The target is a DUF6968 family protein from Burkholderiales. Its binding site centres on a largely hydrophobic helical surface, bordered by loops and a strand.

Target sequence: MPRTALRRIIAKRTYDLAAESGTGSRPVTLAISEPQREPGSGSYRCFYRIAGLQYPVLRYAAGADAVQALLLATVNAASLLYTSDEWKQGRLTQHGSRNLDLPAISRVFGEAVPDKTLELVV

The starting design is a 77-residue minibinder: MSLAEKVRRDPKQRIEFEGKDGIKVEVDIKNLISKGEGKEIVEQEVKFYDSSGKEIDKFSFDLPLEVLEAILKKIEQ

Predicted complex (target, then binder):
Amino acid sequence: MPRTALRRIIAKRTYDLAAESGTGSRPVTLAISEPQREPGSGSYRCFYRIAGLQYPVLRYAAGADAVQALLLATVNAASLLYTSDEWKQGRLTQHGSRNLDLPAISRVFGEAVPDKTLELVV
Amino acid sequence: MSLAEKVRRDPKQRIEFEGKDGIKVEVDIKNLISKGEGKEIVEQEVKFYDSSGKEIDKFSFDLPLEVLEAILKKIEQ
């Protein structure tokens, strides 16, 4: 993946990553770009970036419209954050909570998947 | 054999399950991307069918393999 900055960021959120020593913290940033229609396909792509983790992320999700692509990108970001070593170690929080306040994967699968899917990764 | 072991041997897997209200879900795994984000990432296409068998939605997205496994385990419970 080319190392280009995200274009047209429409949403950003900062999480707290505690140092392994227990003293101090630094930011982990989730940025989501404006969903863009792919020429010739009719599908939309929504890029997102997670910065501040050991394994940085720059990926996209694709959906039938801008809303679906945005939802998928947000759910994918949640999946990556909740499976990160940092979160599993208890160092990644929002306002002191391990709940990162992101949509459950069940919204992608409709009601096929219980709303408590994120609890499986805890 | 776990889903993870199956996908590592042959990433082209098809998984079907039934959700609520007669909605059926088909997960068609196309590829396994490993190590780029420190996780095994499944590239997949997901299709939804109503109770009559009509395709009502389709999209493509990626998940960490461990998340997909967790989802499928939960559905079987």

At the outset, the binder's Phe59 and Phe61 lie against target Leu72 and Val108, and a cluster of nonpolar binder side chains surrounds target Phe109. Binder Asp62 and Glu66 form salt bridges with target Arg59 and Lys88, respectively.

All structures here, and all gains, losses and neutral effects, are computed estimates rather than measurements. Each round mutates the current lead, initially the starting design, and only an improvement replaces it.

## Round 1: F48P

Is the F48P variant worth pursuing for binding?

Prediction: No, it binds worse. The binder's Phe48, in strand 3, rests against target Phe109, and with proline there the binder cannot be placed reliably. Proline removes both the aromatic ring and a backbone NH, so it may damage the strand as well as the contact.

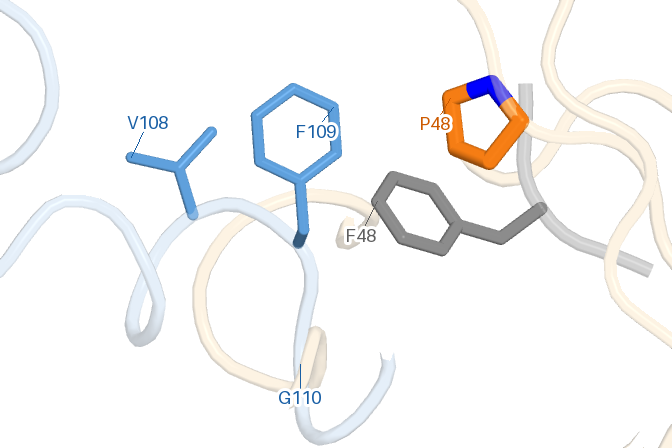
F48P laid onto the earlier pose, with the old side chain gray, the new one orange, and target Val108, Phe109 and Gly110 blue. The close-ups each come from a single predicted structure, whose polar contacts are dashed; the text follows the consensus of the predictions, so the two can differ.

## Round 2: V25I/P64D

Does V25I/P64D hold the target more firmly than the current lead does?

Prediction: No, less firmly. In the lead, binder Val25 meets target Phe109, and loop residue Pro64 meets target Ser79 and Leu80. The variant has no dependable pose. Isoleucine might crowd the cluster, or aspartate might loosen the loop, but their effects cannot be separated.

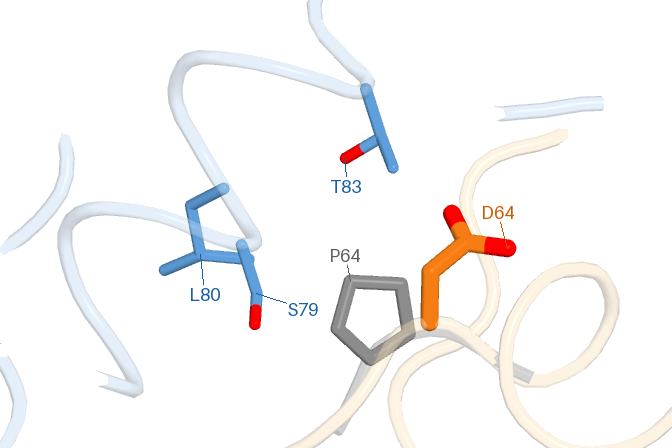
P64D beside target Ser79, Leu80 and Thr83.

## Round 3: E16R/I71Y/I75A

Suppose E16R/I71Y/I75A is introduced. What happens to binding?

Prediction: It likely improves greatly, and this variant becomes the lead. In binder helix 2, Tyr71 keeps isoleucine's contacts with target Ile105 and Phe109, trades Val113 for Ala112, and hydrogen-bonds to the Gly110 backbone. Ala75 only grazes target Val113, which Ile75 pressed against.

The pose shifts, and binder strand 1 pairs with the target's terminal strand. Arg16, whose predecessor had no steady contact, forms a backbone hydrogen bond with target Glu119, as binder Arg14 does with target Val121. The extended interface plausibly explains the gain, though no single mutation can be credited.

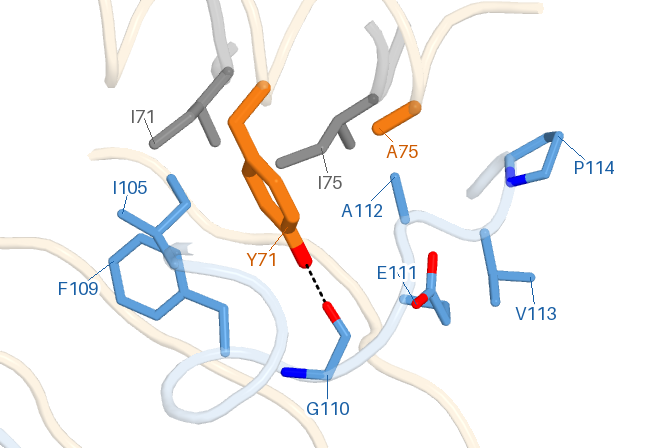
I71Y and I75A near target Ile105, Phe109, Gly110, Ala112 and Val113.

## Round 4: E76K

Is E76K likely to hurt the interaction with the target?

Prediction: No, it probably stays about the same, and the lead keeps Glu76. Either side chain at this helix 2 position leans on target Leu118, suggesting that the contact uses their carbon stems and is indifferent to charge.

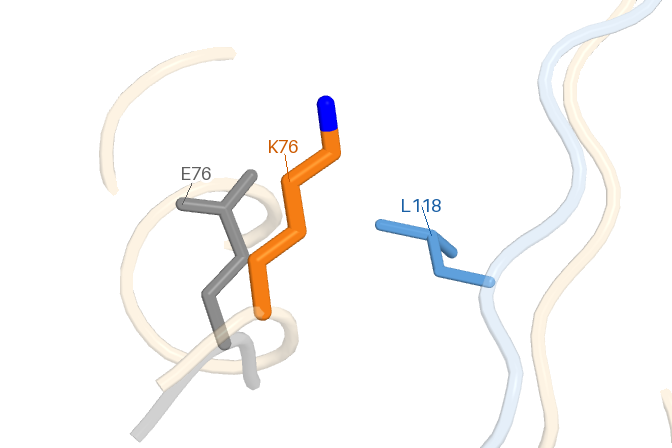
E76K next to target Leu118.

## Round 5: K6M/K39Y

Is K6M/K39Y harmful or helpful to the complex?

Prediction: Very harmful. In binder helix 1, Met6 loses lysine's contact with target Leu120. The binder's loop residue Lys39 hydrogen-bonds to the backbone of target Leu80 and Thr83, whereas Tyr39 turns to target Tyr55. Lysine's amine suits the exposed carbonyls at a helix end, so losing it may be costly, although Met6 could also contribute.

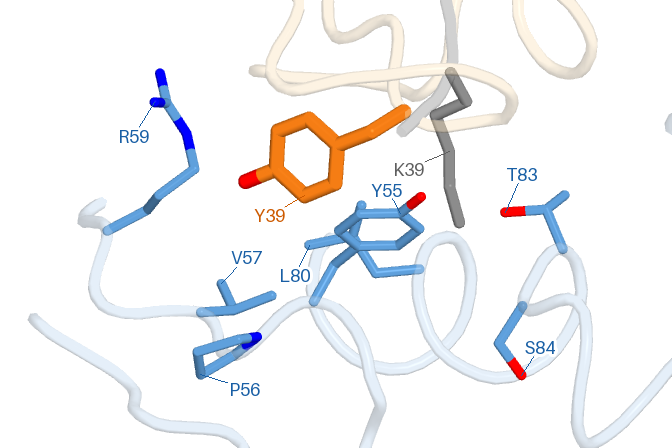
K39Y with target Tyr55, Arg59, Leu80 and Thr83.

## Round 6: S51K/S60I

Is S51K/S60I worth pursuing for binding?

Prediction: No, it binds far worse. Binder loop position 51 has no steady target contact before or after. In strand 4, Ser60 only brushes target Ala62, while Ile60 packs against it and adds a backbone hydrogen bond. Elsewhere, binder Lys6, Phe17 and Glu37 lose target Leu120, Phe109 and Arg59, respectively, which may outweigh the local gain.

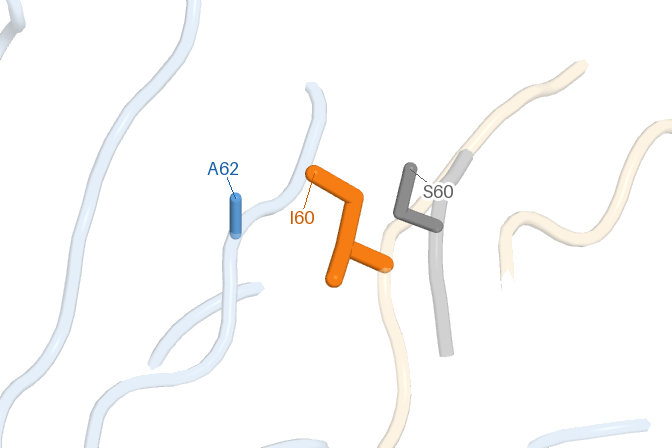
S60I, from the double mutant, beside target Ala62.

## Round 7: S60I

Does S60I alone leave the target more firmly bound than the current lead does?

Prediction: No, less firmly. Ile60 again engages target Ala62, but binder Lys39 loses its bonds to the backbone of target Leu80 and Thr83. The new contact may pull the binder out of its better fit. The milder loss than in round 6 suggests that S51K added harm there, despite lacking a steady contact.

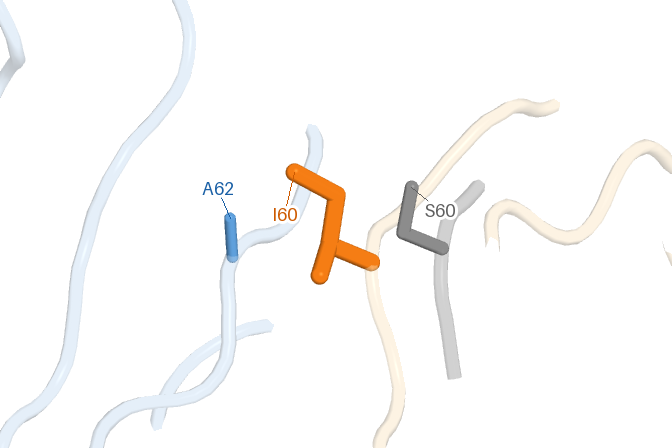
S60I alone, beside target Ala62.

## Round 8: Q13G/I15V

What happens to binding if the binder carries Q13G/I15V?

Prediction: Probably little change, so neither mutation is kept. In strand 1, Val15 touches target Leu120 more lightly than isoleucine does, and Gly13 skims target Leu120 and Val121 where glutamine had no steady partner. Binder Val27 gains contact with target Phe109, so small gains and losses may cancel.

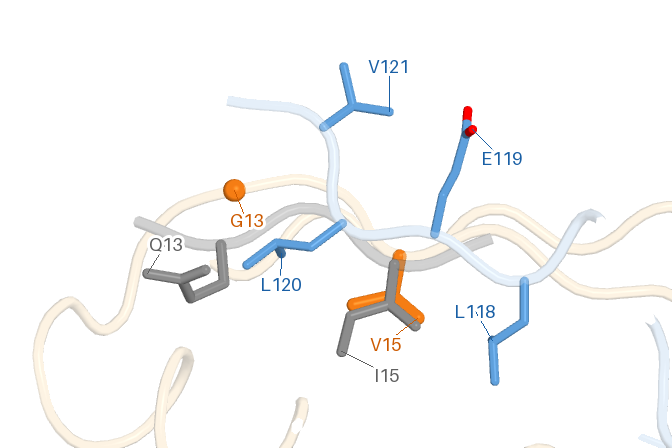
I15V and Q13G along target Leu118 to Val121.

## Round 9: K6R/K39L

Could you tell me whether K6R/K39L is likely to hurt the interaction?

Prediction: Yes, it likely does. Binder Arg6 preserves the contact with target Leu120, but Leu39 hardly reaches target Thr83 and has no amine to replace lysine's hydrogen bonds. As in round 5, this suggests that Lys39 matters, though neither round changes it alone.

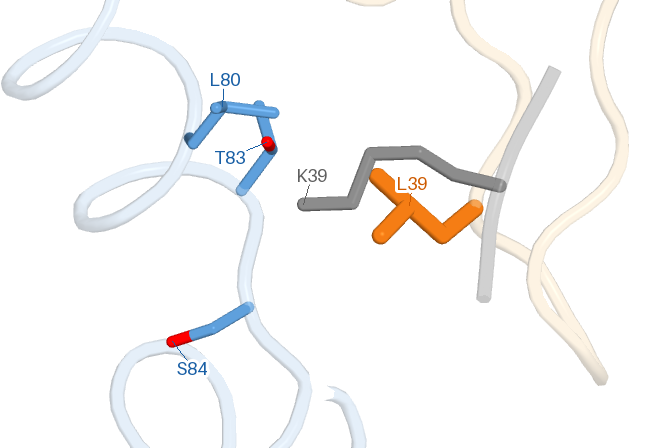
K39L near target Leu80, Thr83 and Ser84.

## Round 10: Q13G/F48K

Does Q13G/F48K harm or help the complex?

Prediction: It helps, and both mutations join the lead. By now, binder Phe48 only grazes target Val108, whereas Lys48 hydrogen-bonds to that residue's backbone. Gly13 again sits lightly against the target's terminal strand, and binder Leu3 gains contact with target Glu119 and Leu120. Trading an underused ring for a hydrogen-bond donor is a plausible benefit, but F48K is not tested alone.

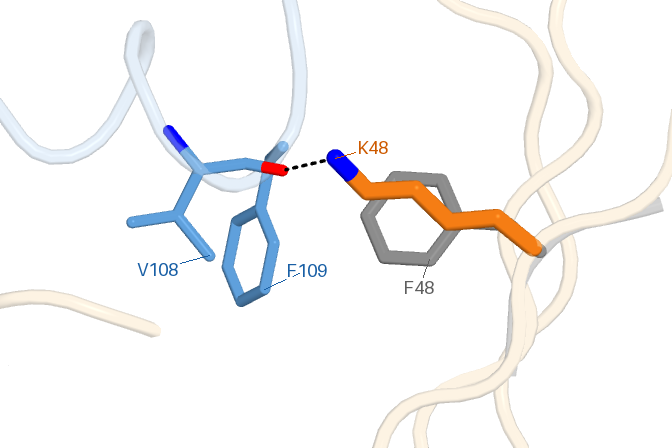
F48K beside target Val108 and Phe109.

## Round 11: R16M/F59Y

Is the R16M/F59Y variant worth pursuing?

Prediction: No, it binds much worse. Binder Arg16 holds target Glu119 through a backbone hydrogen bond and a salt bridge, and Met16 keeps neither. Binder Tyr59 retains phenylalanine's packing and adds a hydrogen bond to the backbone of target Val108. Binder Leu3 and Glu76 also let go of the target's tail, so loosening there may outweigh the new bond.

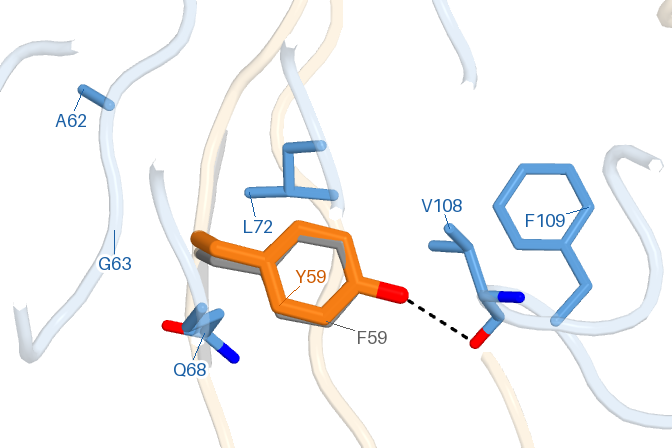
F59Y among target Gln68, Leu72, Val108 and Phe109.

## Round 12: E37L

I'm curious: does E37L grip the target more firmly than the current lead?

Prediction: Yes, more firmly, and it is carried forward. In this lead, binder loop residue Glu37 has no steady target contact, and Leu37 only brushes target Tyr55 and Arg59. Binder Lys35 is no longer close to the like-charged target Arg59, and binder Pro64 gains contact with target Thr83. Reduced repulsion may help, but these small changes explain the gain only partly.

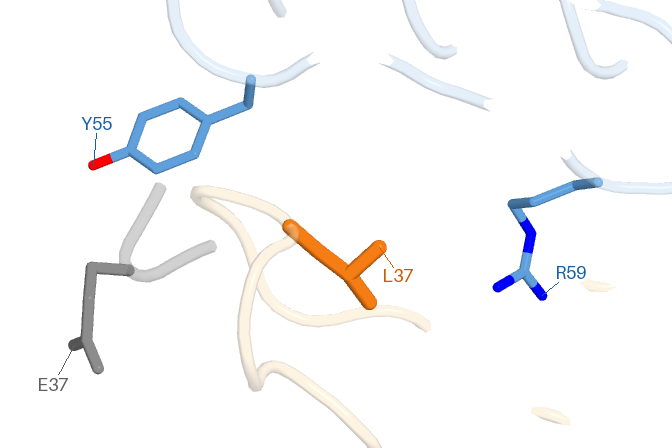
E37L near target Tyr55 and Arg59, with the old binder laid onto the new pose.

## Round 13: K35T/I41R

Suppose K35T/I41R is introduced. How does binding respond?

Prediction: It probably weakens sharply. Binder position 35 has no steady target contact either way. In strand 3, Ile41 lightly touches target Arg59 and Leu80, while Arg41 sets a positive charge beside that arginine. Repulsion is a likely contributor, and binder Lys39 also loses its hold on target Leu80.

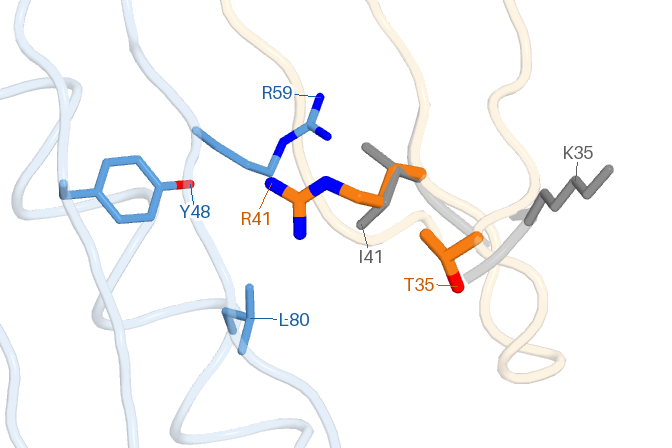
I41R and K35T with target Tyr48, Arg59 and Leu80.

## Round 14: K35T

Is K35T alone likely to hurt the interaction?

Prediction: Yes, though less than the double mutant, implying that I41R added harm. Neither Lys35 nor Thr35 contacts the target steadily, so the effect seems indirect. Binder Lys39 again loses target Leu80 and now lies near the like-charged target Lys88, perhaps because the binder loop rearranges.

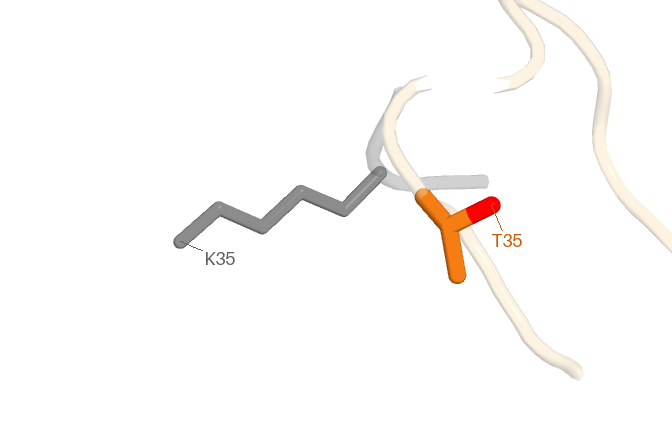
K35T, with no target residue close enough to be drawn.

## Round 15: G13Y/K48W

Is G13Y/K48W harmful or helpful to the complex?

Prediction: Strongly harmful. Binder Tyr13 packs against target Leu120, where glycine only skimmed Val121. Trp48 gives up lysine's bond to the backbone of target Val108 and makes only glancing contact. The pose shifts, and binder Arg14 and Arg16 lose their backbone pairing with the target. Either bulky ring might force this movement.

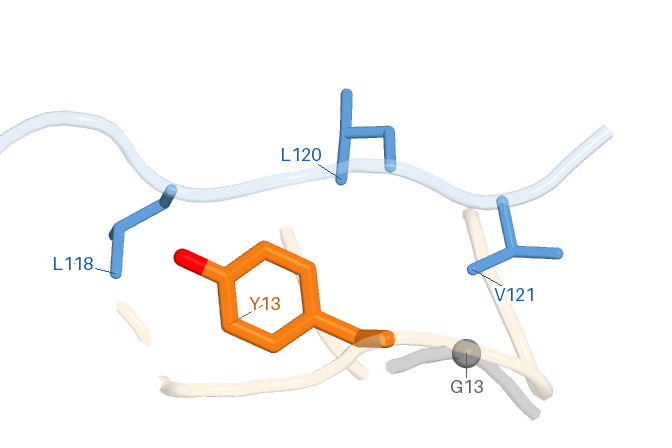
G13Y beside target Leu118, Leu120 and Val121.

## Round 16: R14K

Is the R14K variant worth pursuing?

Prediction: Not for binding, which is essentially unchanged, so Arg14 stays. Lys14 keeps the backbone hydrogen bond with target Val121 and adds some packing there. A bond between backbones can plausibly tolerate a swap between similar side chains.

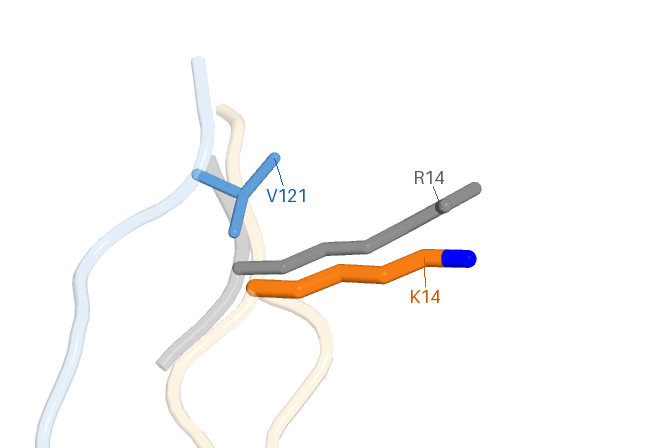
R14K next to target Val121.

## Round 17: F59R/L63E

Does F59R/L63E leave the target more firmly bound than the current lead does?

Prediction: No, far less firmly. Binder Phe59 covers target Gln68, Leu72 and Val108, and binder Leu63 meets target Ile105 and Phe109. No convincing pose emerges for the variant. Both mutations bring charge to a mostly hydrophobic surface, where shedding water is probably costly.

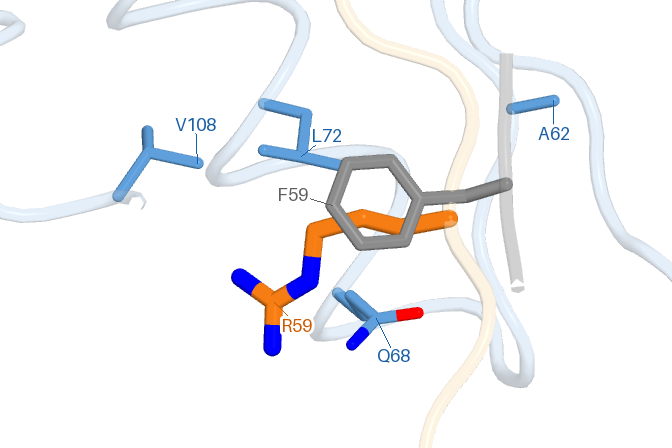
F59R with target Ala62, Gln68, Leu72 and Val108.

## Round 18: P64V

Suppose the binder takes on P64V. What happens to its binding?

Prediction: It probably weakens greatly. Binder Pro64 rests on target Ser79 and Thr83, and with valine the binder's placement becomes uncertain. Since valine is nonpolar and similar in size, proline's constraint on the loop is likely what matters, which also fits round 2.

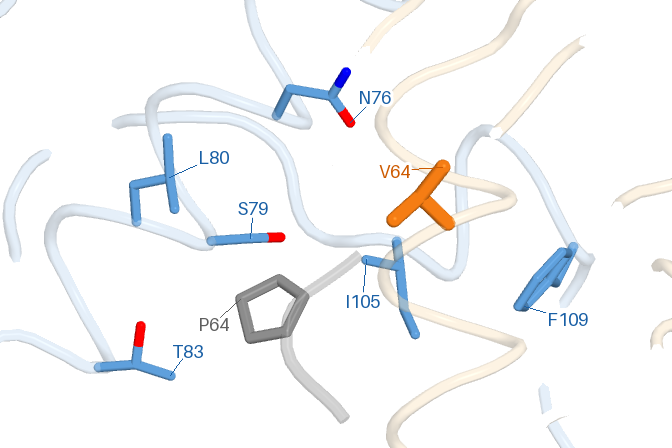
P64V laid onto the earlier pose, near target Asn76, Ser79, Leu80 and Thr83.

## Round 19: F17E/V46W/F61V

Is F17E/V46W/F61V likely to hurt the interaction?

Prediction: Yes, severely. Binder Glu17 loses phenylalanine's contacts with target Phe109 and Leu118, while Trp46 touches Phe109 as valine did. Val61 scarcely reaches the surface that Phe61 covers, including target Leu72, Asn76 and Val108. The pose shifts and the pairing with the terminal strand is lost. Reduced aromatic packing is a likely cause, though crowding by tryptophan may contribute.

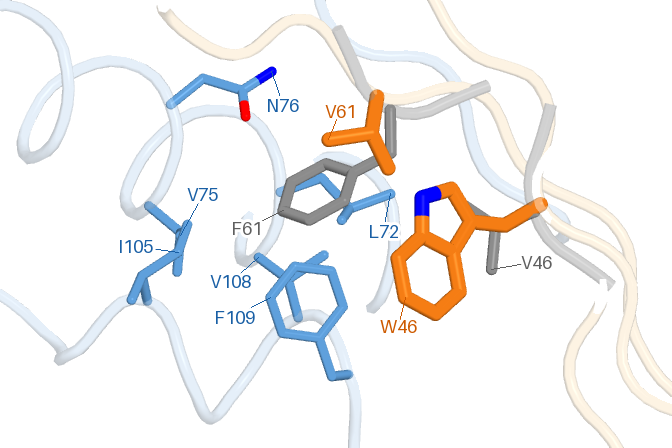
F61V and V46W facing target Leu72, Val75, Asn76, Ile105, Val108 and Phe109.

## What this target wants from a binder

The best design is the lead from round 12, carrying Q13G/E16R/E37L/F48K/I71Y/I75A. It is predicted to bind far better than the start, with a confidently modelled interface.

Final sequence: MSLAEKVRRDPKGRIRFEGKDGIKVEVDIKNLISKGLGKEIVEQEVKKYDSSGKEIDKFSFDLPLEVLEAYLKKAEQ

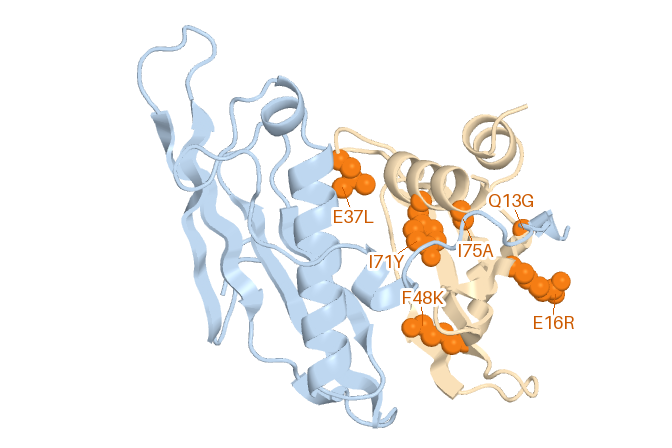
The final complex, with the target pale blue, the binder pale orange, and side chains that differ from the start as orange spheres.

The predictions favor a hydrophobic centre over target Leu72, Ile105, Val108 and Phe109. The binder supplies it with aromatic Phe17, Phe59 and Phe61, supported by aliphatic Val25, Val46 and Leu63, with proline at loop position 64.

Around that centre, they favor side chains that donate hydrogen bonds to the target's backbone: binder Tyr71 to Gly110, Lys48 to Val108, and Lys39 to Leu80 and Thr83. The binder's acidic Asp62 and Glu66 keep their salt bridges, though neither is tested by mutation. The better designs also pair binder strand 1 with target Glu119 and Val121, using arginine at binder position 16 and either arginine or lysine at 14. Leucine is preferred to glutamate at 37.

The predictions argue against charged or smaller residues in place of the central phenylalanines, a positive charge at binder position 41, bulky rings at 13 and 48 together, and replacing Lys39, although much of this evidence comes from combined mutations. S60I and K35T are each disfavored alone: a new local contact can come with losses elsewhere, and a residue with no steady target contact can still matter.